Q: The target is a Fis family transcriptional regulator from Oceanospirillales, possibly a single domain of it.

Target sequence: MNKVTAKFDSRVCKALATATEKANAISGFSHFSHQADWSNFPNSLMVSCHFQDAAQSVDSLLLEEKMAKLLQANLLKQGIKFKDIRKNIKLVTQP

Starting nanobody, numbered sequentially: EVQLVESGGGLVQAGGSLRLSCAASGRTFGLTPMGWFRQAPGKERTFVARIEWNSGNTYYADSVKGRFTISRDNAKNTVYLQMNSLKPEDTAIYYCAARIFYDSTTWSVYWGQGTQVTVSS

A model of the two together, with the target as the first chain:
Amino acid sequence: MNKVTAKFDSRVCKALATATEKANAISGFSHFSHQADWSNFPNSLMVSCHFQDAAQSVDSLLLEEKMAKLLQANLLKQGIKFKDIRKNIKLVTQP
Amino acid sequence: EVQLVESGGGLVQAGGSLRLSCAASGRTFGLTPMGWFRQAPGKERTFVARIEWNSGNTYYADSVKGRFTISRDNAKNTVYLQMNSLKPEDTAIYYCAARIFYDSTTWSVYWGQGTQVTVSS
């Protein structure tokens, strides 16, 4: 990984670390992970939000919006902005 | 790709009934829960009802309990909201939402475009 792509990855890691501070208050939240084609950054960035439980509450239907707002705010602090961040996130629940 | 399509909205007089439908199309690993939200003019979207796939359990906002019934046709991947004893306060755009699994662990939430329900006095 060259120095330019390492900088992109470092900025994402910093945003996710900060987002984790608030995300830890969400029941069942475990961690973030991410992947990207750095030659097509930031459009290719995909952030996975990992949860330990497969909740079927009303909170699960609103959870994506909550995560999207949290991630959008922290990625923006690192200069990373999306028109529709929901295309750059997904939620993962452990069995 | 998965799409949610609501239908059944319209204009009805107070005390009347409507039945909303939300059909999910496209390939999915599963859809649970599915539910209804509504948004009145100038207000935030609020929870109305939801139904869980495996258990069949239903949940309702206090404001609609006893008047609205959510049900699901598993074979058609469709949920229904039977709305009885409608009040002017029920006037809103009604949105269907579903948690859509792409595999056994990965999911997103999809929203329909909404269907207008207007209850006149």
């Amino acid at each position: 990984m060259n120095k330019v792509t390492a900088k992109f990855d470092s900025r994402v890691c910093k945003a996710l670390a900060t987002a984790t501070e608030k995300a830890n208050a969400i029941s069942g939240f475990s961690h973030f992970s991410h992947q990207a084609d750095w030659s097509n950054f930031p459009n290719s960035l995909m952030v996975s939000c990992h949860f330990q439980d497969a909740a079927q509450s009303v909170d699960s239907l609103l959870l994506e919006e909550k995560m999207a707002k949290l991630l959008q705010a922290n990625l923006l602090k690192q200069g990373i902005k999306f028109k529709d961040i929901r295309k750059n996130i997904k939620l993962v629940t452990q069995p | 790709e998965v799409q949610l399509v609501e239908s059944g909205g319209g204009l009805v007089q107070a005390g009347g009934s409507l039945r909303l439908s939300c059909a999910a199309s496209g390939r999915t690993f599963g859809l649970t829960p599915m539910g209804w939200f509504r948004q009145a003019p100038g207000k935030e979207r609020t929870f109305v009802a939801r139904i869980e796939w495996n258990s069949g359990n239903t949940y309702y906002a206090d404001s609609v309990k006893g008047r609205f019934t959510i049900s699901r046709d598993n074979a058609k991947n469709t949920v229904y909201l039977q709305m009885n004893s409608l009040k002017p306060e029920d006037t809103a755009i009604y949105y269907c939402a579903a948690r859509i699994f792409y595999d056994s662990t990965t999911w997103s939430v999809y929203w329909g475009q909404g269907t207008q329900v207007t209850v006149s006095s």

A: All structures and binding effects here come from computation rather than measurement.

Q: What does R50S+A98I do to the nanobody?

A: It is expected to reduce affinity sharply. The binder's R50, in CDR2, lies against target S57 and V58, while A98 in CDR3 grazes target L61. After the swaps, the complex cannot be modelled reliably. Shortening one side chain may remove support and enlarging the other may cause crowding, but their effects can't be separated. The starting design remains the incumbent, the best so far.

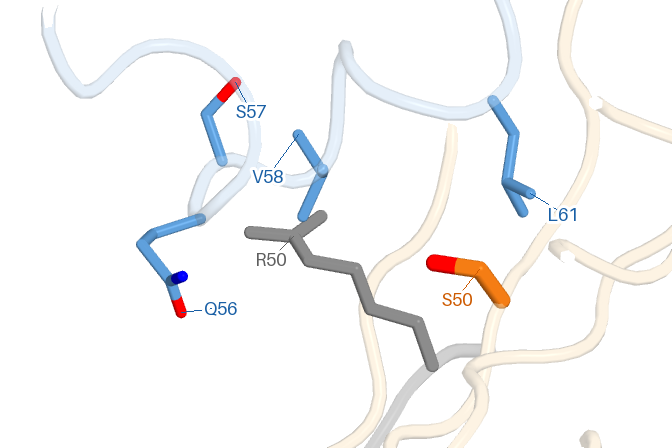
R50S near target Q56, S57, V58 and L61, with the old side chain gray, the new one orange and target residues blue. Dashes in these pictures mark polar contacts in a single prediction; a bond that most other predictions lack is treated as absent in the text.

Q: How does S108R, in CDR3, fare?

A: Computed binding goes up by a wide margin. Serine hardly reaches target E64, whereas the long, positively charged arginine forms a salt bridge with it. This also puts a positive charge near target R86, but the attraction apparently outweighs any repulsion. The candidate becomes the incumbent.

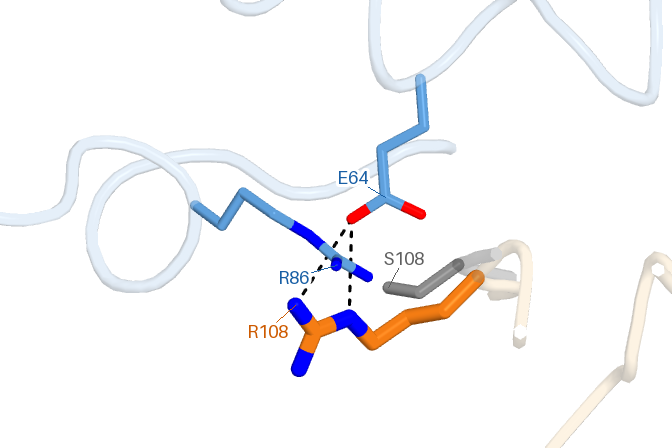
S108R beside target E64 and R86.

Q: And V109T, one position along?

A: Predicted affinity is much lower. The binder's V109 rests against target L61 and E64, with a backbone hydrogen bond to E64. Threonine keeps that bond and the L61 contact, and adds hydrogen bonds to L61's backbone and to R86. It no longer nestles against E64, though binder R108 now does. The two side chains are similar in shape, so the likely cost is putting a hydroxyl where a methyl suits the surroundings. The extra hydrogen bonds don't save this candidate.

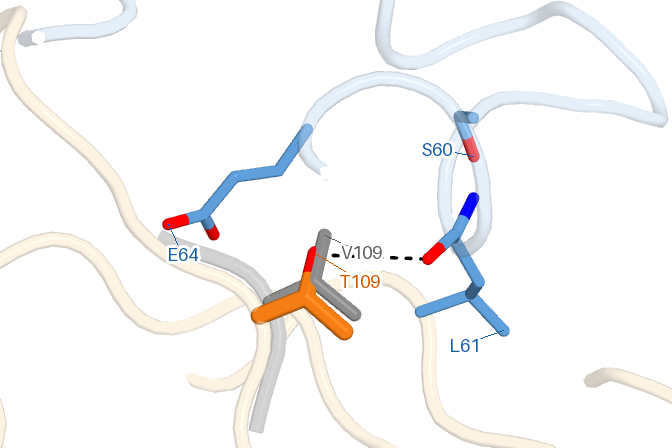
V109T beside target S60, L61 and E64.

Q: What about W107L, also in CDR3?

A: It underperforms badly in silico. The binder's tryptophan sits against target L63 and L91, pairs backbone to backbone with L91, and hydrogen-bonds to T93. With leucine, no dependable binding arrangement emerges. Leucine is hydrophobic too, but it lacks the broad ring and its hydrogen-bond donor, which probably help anchor the loop. W107 stays.

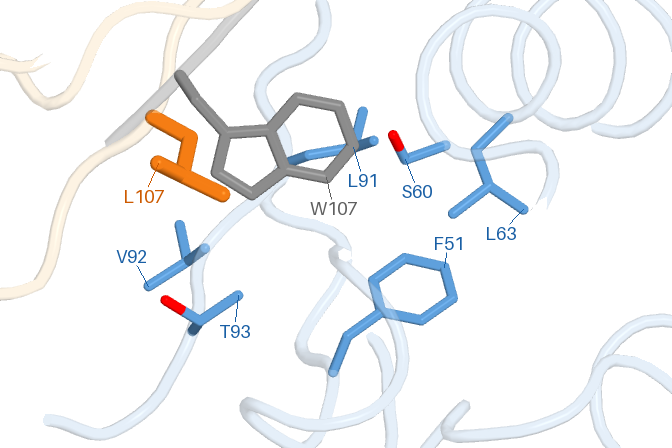
W107L among target F51, S60, L63, L91, V92 and T93.

Q: What comes of L31R+P33I+T105V?

A: This candidate scores above the incumbent and replaces it. In CDR1, L31 has no lasting contact, while R31 makes a salt bridge with target D53. I33 keeps proline's contact with target L61 but gives up Q56, which binder E52 also leaves. In CDR3, V105 preserves the backbone hydrogen bond with target T93 and adds close contact with V92, T93 and Q94. Valine, like threonine, is branched and suits an extended strand, but it offers more nonpolar surface. Either the charge pair or the snugger fit could help, and no single swap can be credited.

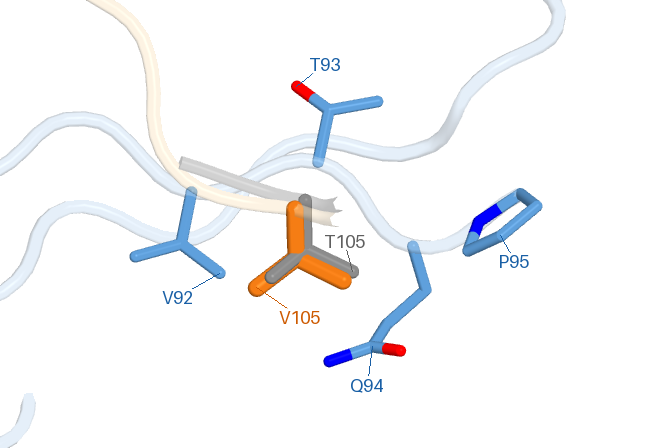
T105V beside target V92, T93, Q94 and P95.

Q: How does W107L behave in this new incumbent?

A: Computed binding again goes down steeply. Here the tryptophan touches target F51, L63, L91 and V92 and hydrogen-bonds to T93. Leucine retains only L91, through side-chain contact and the backbone pairing. Nearby, binder V105 gains a backbone hydrogen bond to T93 but loses Q94. Backbone pairing seems insufficient without a large side chain covering this hydrophobic patch, so tryptophan is kept.

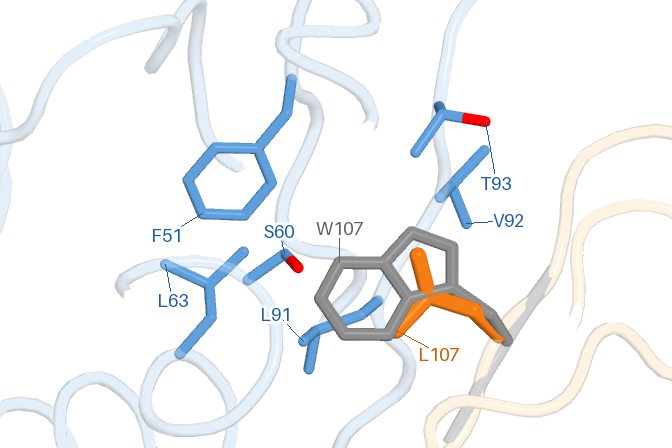
W107L with target F51, S60, L63, L91, V92 and T93 around it.

Q: What happens with F29S+V109T?

A: The pair is expected to reduce affinity greatly, and the nanobody's placement becomes uncertain. F29, in CDR1, has no persistent contact with the target, while V109 lies against target L61 and E64. Since V109T is costly alone in an earlier design, it is the likelier cause, though this candidate doesn't isolate it. Neither swap is adopted.

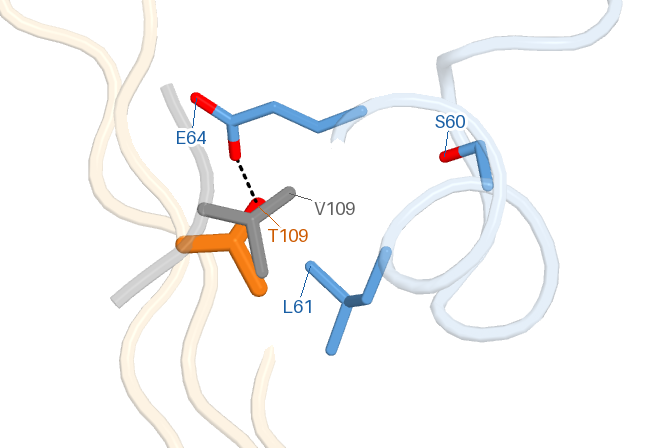
V109T near target S60, L61 and E64.

Q: And T32D+V109T?

A: It scores far below the incumbent. Position 32, in CDR1, makes no steady contact as either threonine or aspartate. T109 holds on to target L61 and the backbone hydrogen bond to E64, but again loses valine's close fit against E64, and binder V105 slips off Q94. The pattern supports a preference for valine over its polar lookalike, although a cost from D32 can't be excluded.

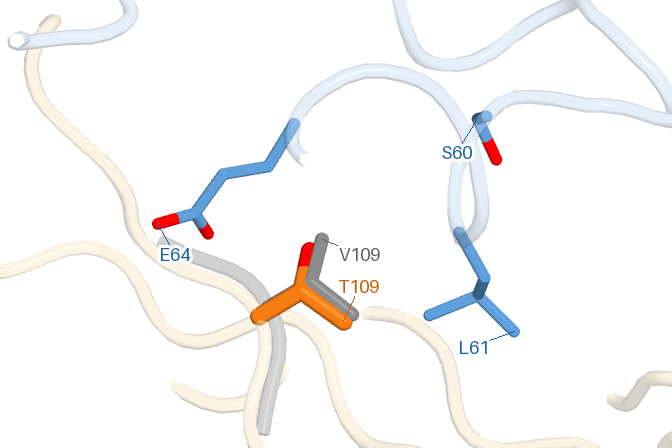
V109T with target S60, L61 and E64 alongside.

Q: What does N54G do in CDR2?

A: Predicted affinity is essentially unchanged. Neither asparagine nor glycine engages the target consistently, so removing the side chain appears to cost the interface nothing. The incumbent keeps N54.

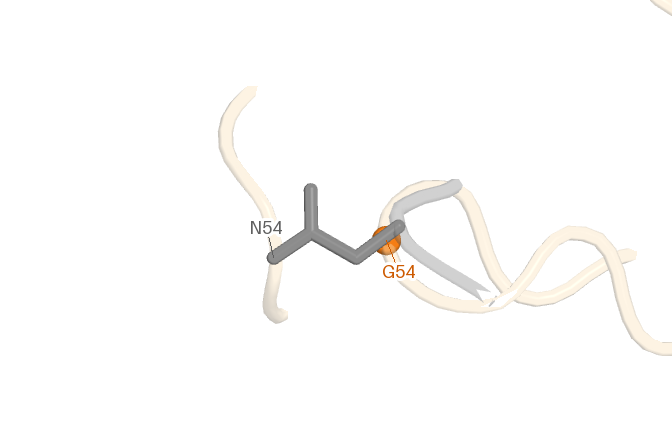
N54G, with no target residue close enough to be drawn.

Q: How about F29S+Y102R?

A: It outperforms the incumbent in silico and takes its place. Neither position 29 in CDR1 nor 102 in CDR3 has a stable target contact, before or after. Elsewhere, binder V105 loses its side-chain contact with target T93, and T106 loses its close contact with K90. The contacts don't explain the gain. Trading two aromatics for polar residues might alter the loops' shape or long-range electrostatics, but that is conjecture. F29S is at least tolerated here, which further implicates V109T in their earlier pairing.

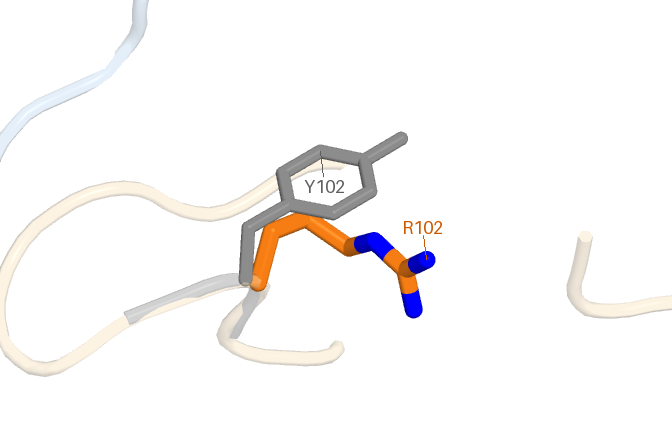
Y102R, with no target residue near enough to show.

Q: What is the effect of I33L+Y59S+R99M?

A: Computed binding goes down. L33 touches target L61 as isoleucine does, and S59 in CDR2 brushes V58, where tyrosine has no regular contact. In CDR3, R99 only skims target D53 and L61, while methionine settles against A55 and S60. Binder V105 and T106 regain T93 and K90, but F101 loses T93 and W107 loses F51. Disturbing the tryptophan or removing a positive charge near D53 might outweigh the additions, though the responsible swap is unclear. All three are dropped.

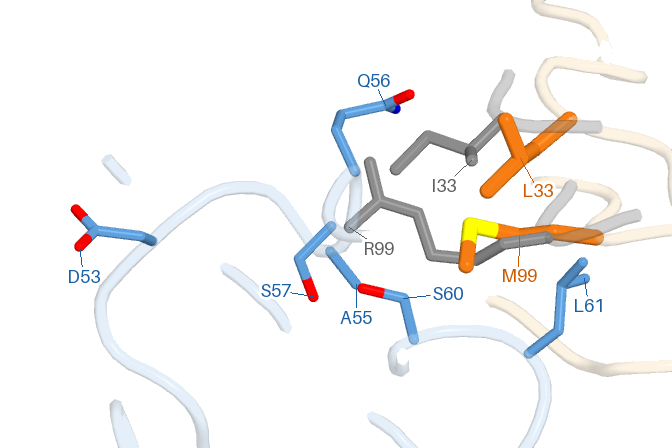
I33L and R99M near target D53, A55, Q56, S57, S60 and L61.

Q: And T106S, in CDR3?

A: It scores about level with the incumbent. Threonine lightly touches target K90, L91 and V92. Serine sits more closely against K90, while binder R50 loses V58. Threonine's extra methyl seems to matter little, and the incumbent stands.

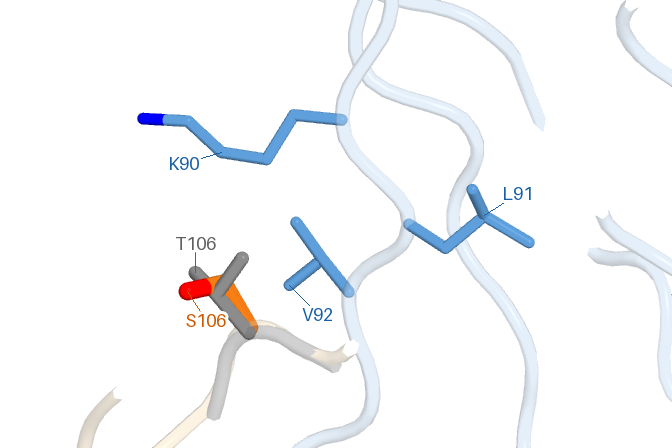
T106S beside target K90, L91 and V92.

Q: What follows from R50K+F101M+S104G?

A: Predicted affinity is far lower. K50 keeps arginine's contact with target V58 and adds a hydrogen bond to the backbone of S57. In CDR3, however, M101 loses phenylalanine's contact with T93, and G104 loses serine's faint touch on T93 and P95. Binder V105 also leaves Q94, while T106 gains K90. Removing a ring and introducing a flexible glycine may loosen the loop along this stretch of the target, but the lysine could share the blame. None is carried forward.

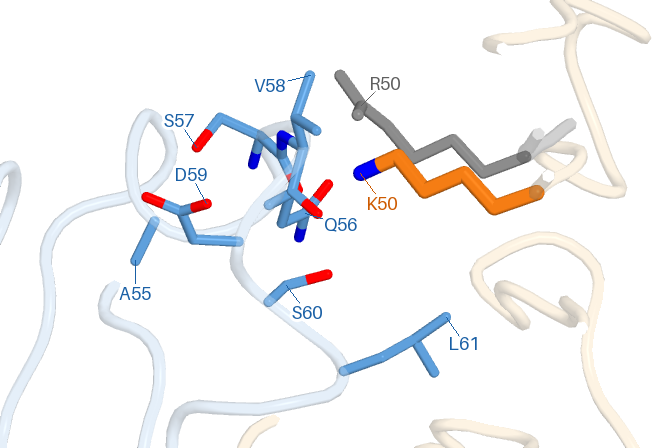
R50K beside target A55, Q56, S57, V58, D59, S60 and L61.

Q: How does V105S+R108L compare?

A: It underperforms the incumbent heavily in silico. S105 keeps the backbone hydrogen bond with target T93 but lacks valine's contacts with V92 and Q94. L108 can't form the salt bridge and hardly meets E64. Binder W107 loses F51 too, and new contacts from R50 to L61 and the backbone of V58 don't compensate. Given what S108R achieves alone, the lost charge pair probably matters, even though any repulsion from R86 goes with it. V105 and R108 remain.

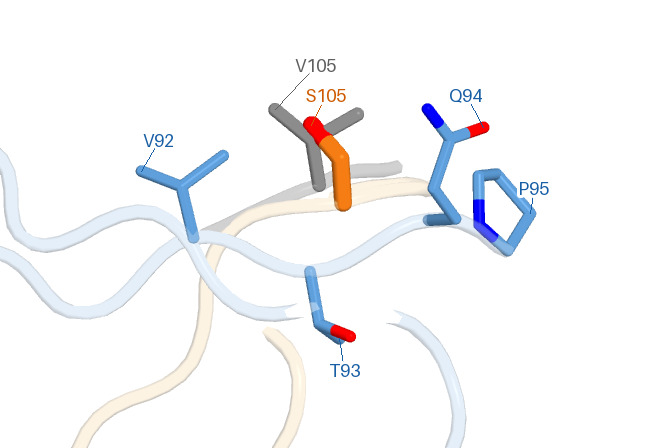
V105S near target V92, T93, Q94 and P95.

Q: What about Y59S+T106I+V109F?

A: These swaps are expected to reduce affinity substantially, and the prediction settles on no trustworthy complex. In the incumbent, Y59 has no steady contact, T106 touches the target's K90 to V92 strand lightly, and V109 fits against L61 and E64. Phenylalanine may be too bulky for valine's spot, but the other two swaps prevent a firm conclusion. The candidate is set aside.

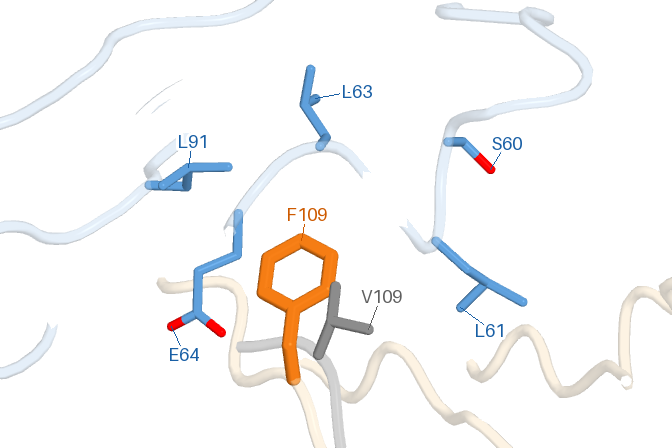
V109F among target S60, L61, L63, E64 and L91.

Q: And A98P+R99K+R108Y, all in CDR3?

A: Computed binding goes down a long way, with no reliable placement on the target. A98 and R99 only graze target L61, and R99 also grazes D53, whereas R108 supplies the salt bridge to E64. Tyrosine can't replace that charge, and proline could distort the base of the loop by restricting its backbone. Both explanations are inferences, and the incumbent is unchanged.

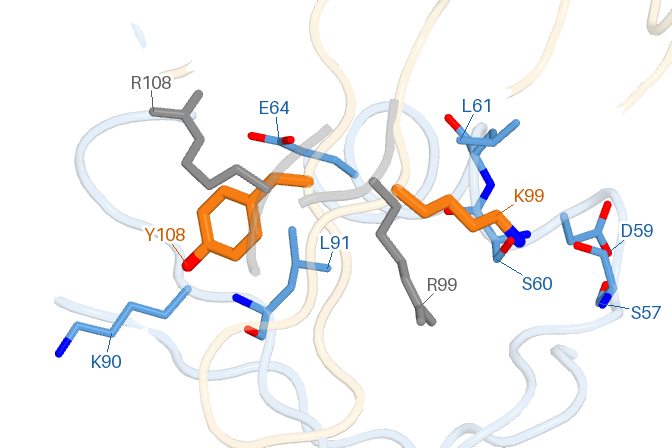
R99K and R108Y laid onto the earlier design's pose, near target S57, D59, S60, L61, E64, K90 and L91.

Q: What does R50L+A97I+S104K give?

A: Predicted affinity is about the same. L50 extends arginine's contact with target V58 to S57 and L61. In CDR3, I97 touches L61 as alanine does, and K104 remains at the fringe of T93 and P95. Binder I33 and E52 pick up S57, and T106 picks up K90, but the framework loses R45's salt bridge with E65 and W111's contact with L62. Gains and losses may cancel. Position 50 apparently needn't be charged in this combination, but the incumbent stays.

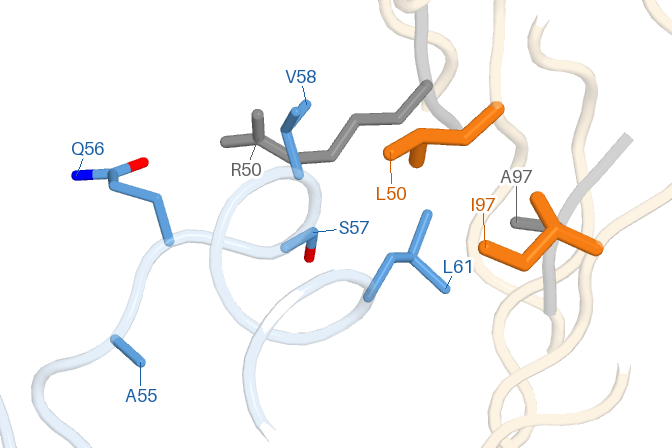
R50L and A97I near target A55, Q56, S57, V58 and L61.

Q: Which design comes out best overall?

A: The one carrying F29S+L31R+P33I+Y102R+T105V+S108R. Its predicted affinity is much higher than the starting design's, and its interface is modelled with confidence.

Final sequence: EVQLVESGGGLVQAGGSLRLSCAASGRTSGRTIMGWFRQAPGKERTFVARIEWNSGNTYYADSVKGRFTISRDNAKNTVYLQMNSLKPEDTAIYYCAARIFRDSVTWRVYWGQGTQVTVSS

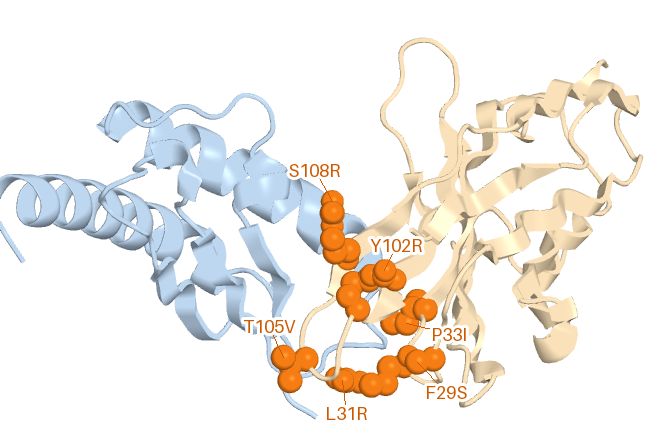
The final complex, with the target pale blue, the binder pale orange and side chains that differ from the start as orange spheres.

Q: So what does this target want from a binder?

A: The predictions favor a CDR3 that pairs its backbone with target L91 and T93 and covers the neighboring hydrophobic patch. That means tryptophan at binder position 107, spanning F51, L63, L91 and V92. They also favor arginine at 108 for the salt bridge with E64, and a compact, nonpolar valine at 109 against L61 and E64. V105 and F101 line the target's V92 to Q94 stretch, though neither is assessed alone.

The target's helix is met mostly by nonpolar side chains: binder I33, F37 and A97 on L61, F37 and W111 on L62, and F47 with R50 on V58. Framework R45 adds a salt bridge to E65. Positions 54 and 106 tolerate smaller residues, and the polar pair at 29 and 102 is favored for reasons the contacts don't reveal.

The predictions argue against shrinking W107 to leucine or making 109 polar and, less directly, against removing the charge at 108 or putting bulk at 109. Extra hydrogen bonds or contacts are no guarantee of higher predicted affinity when those central positions are disturbed.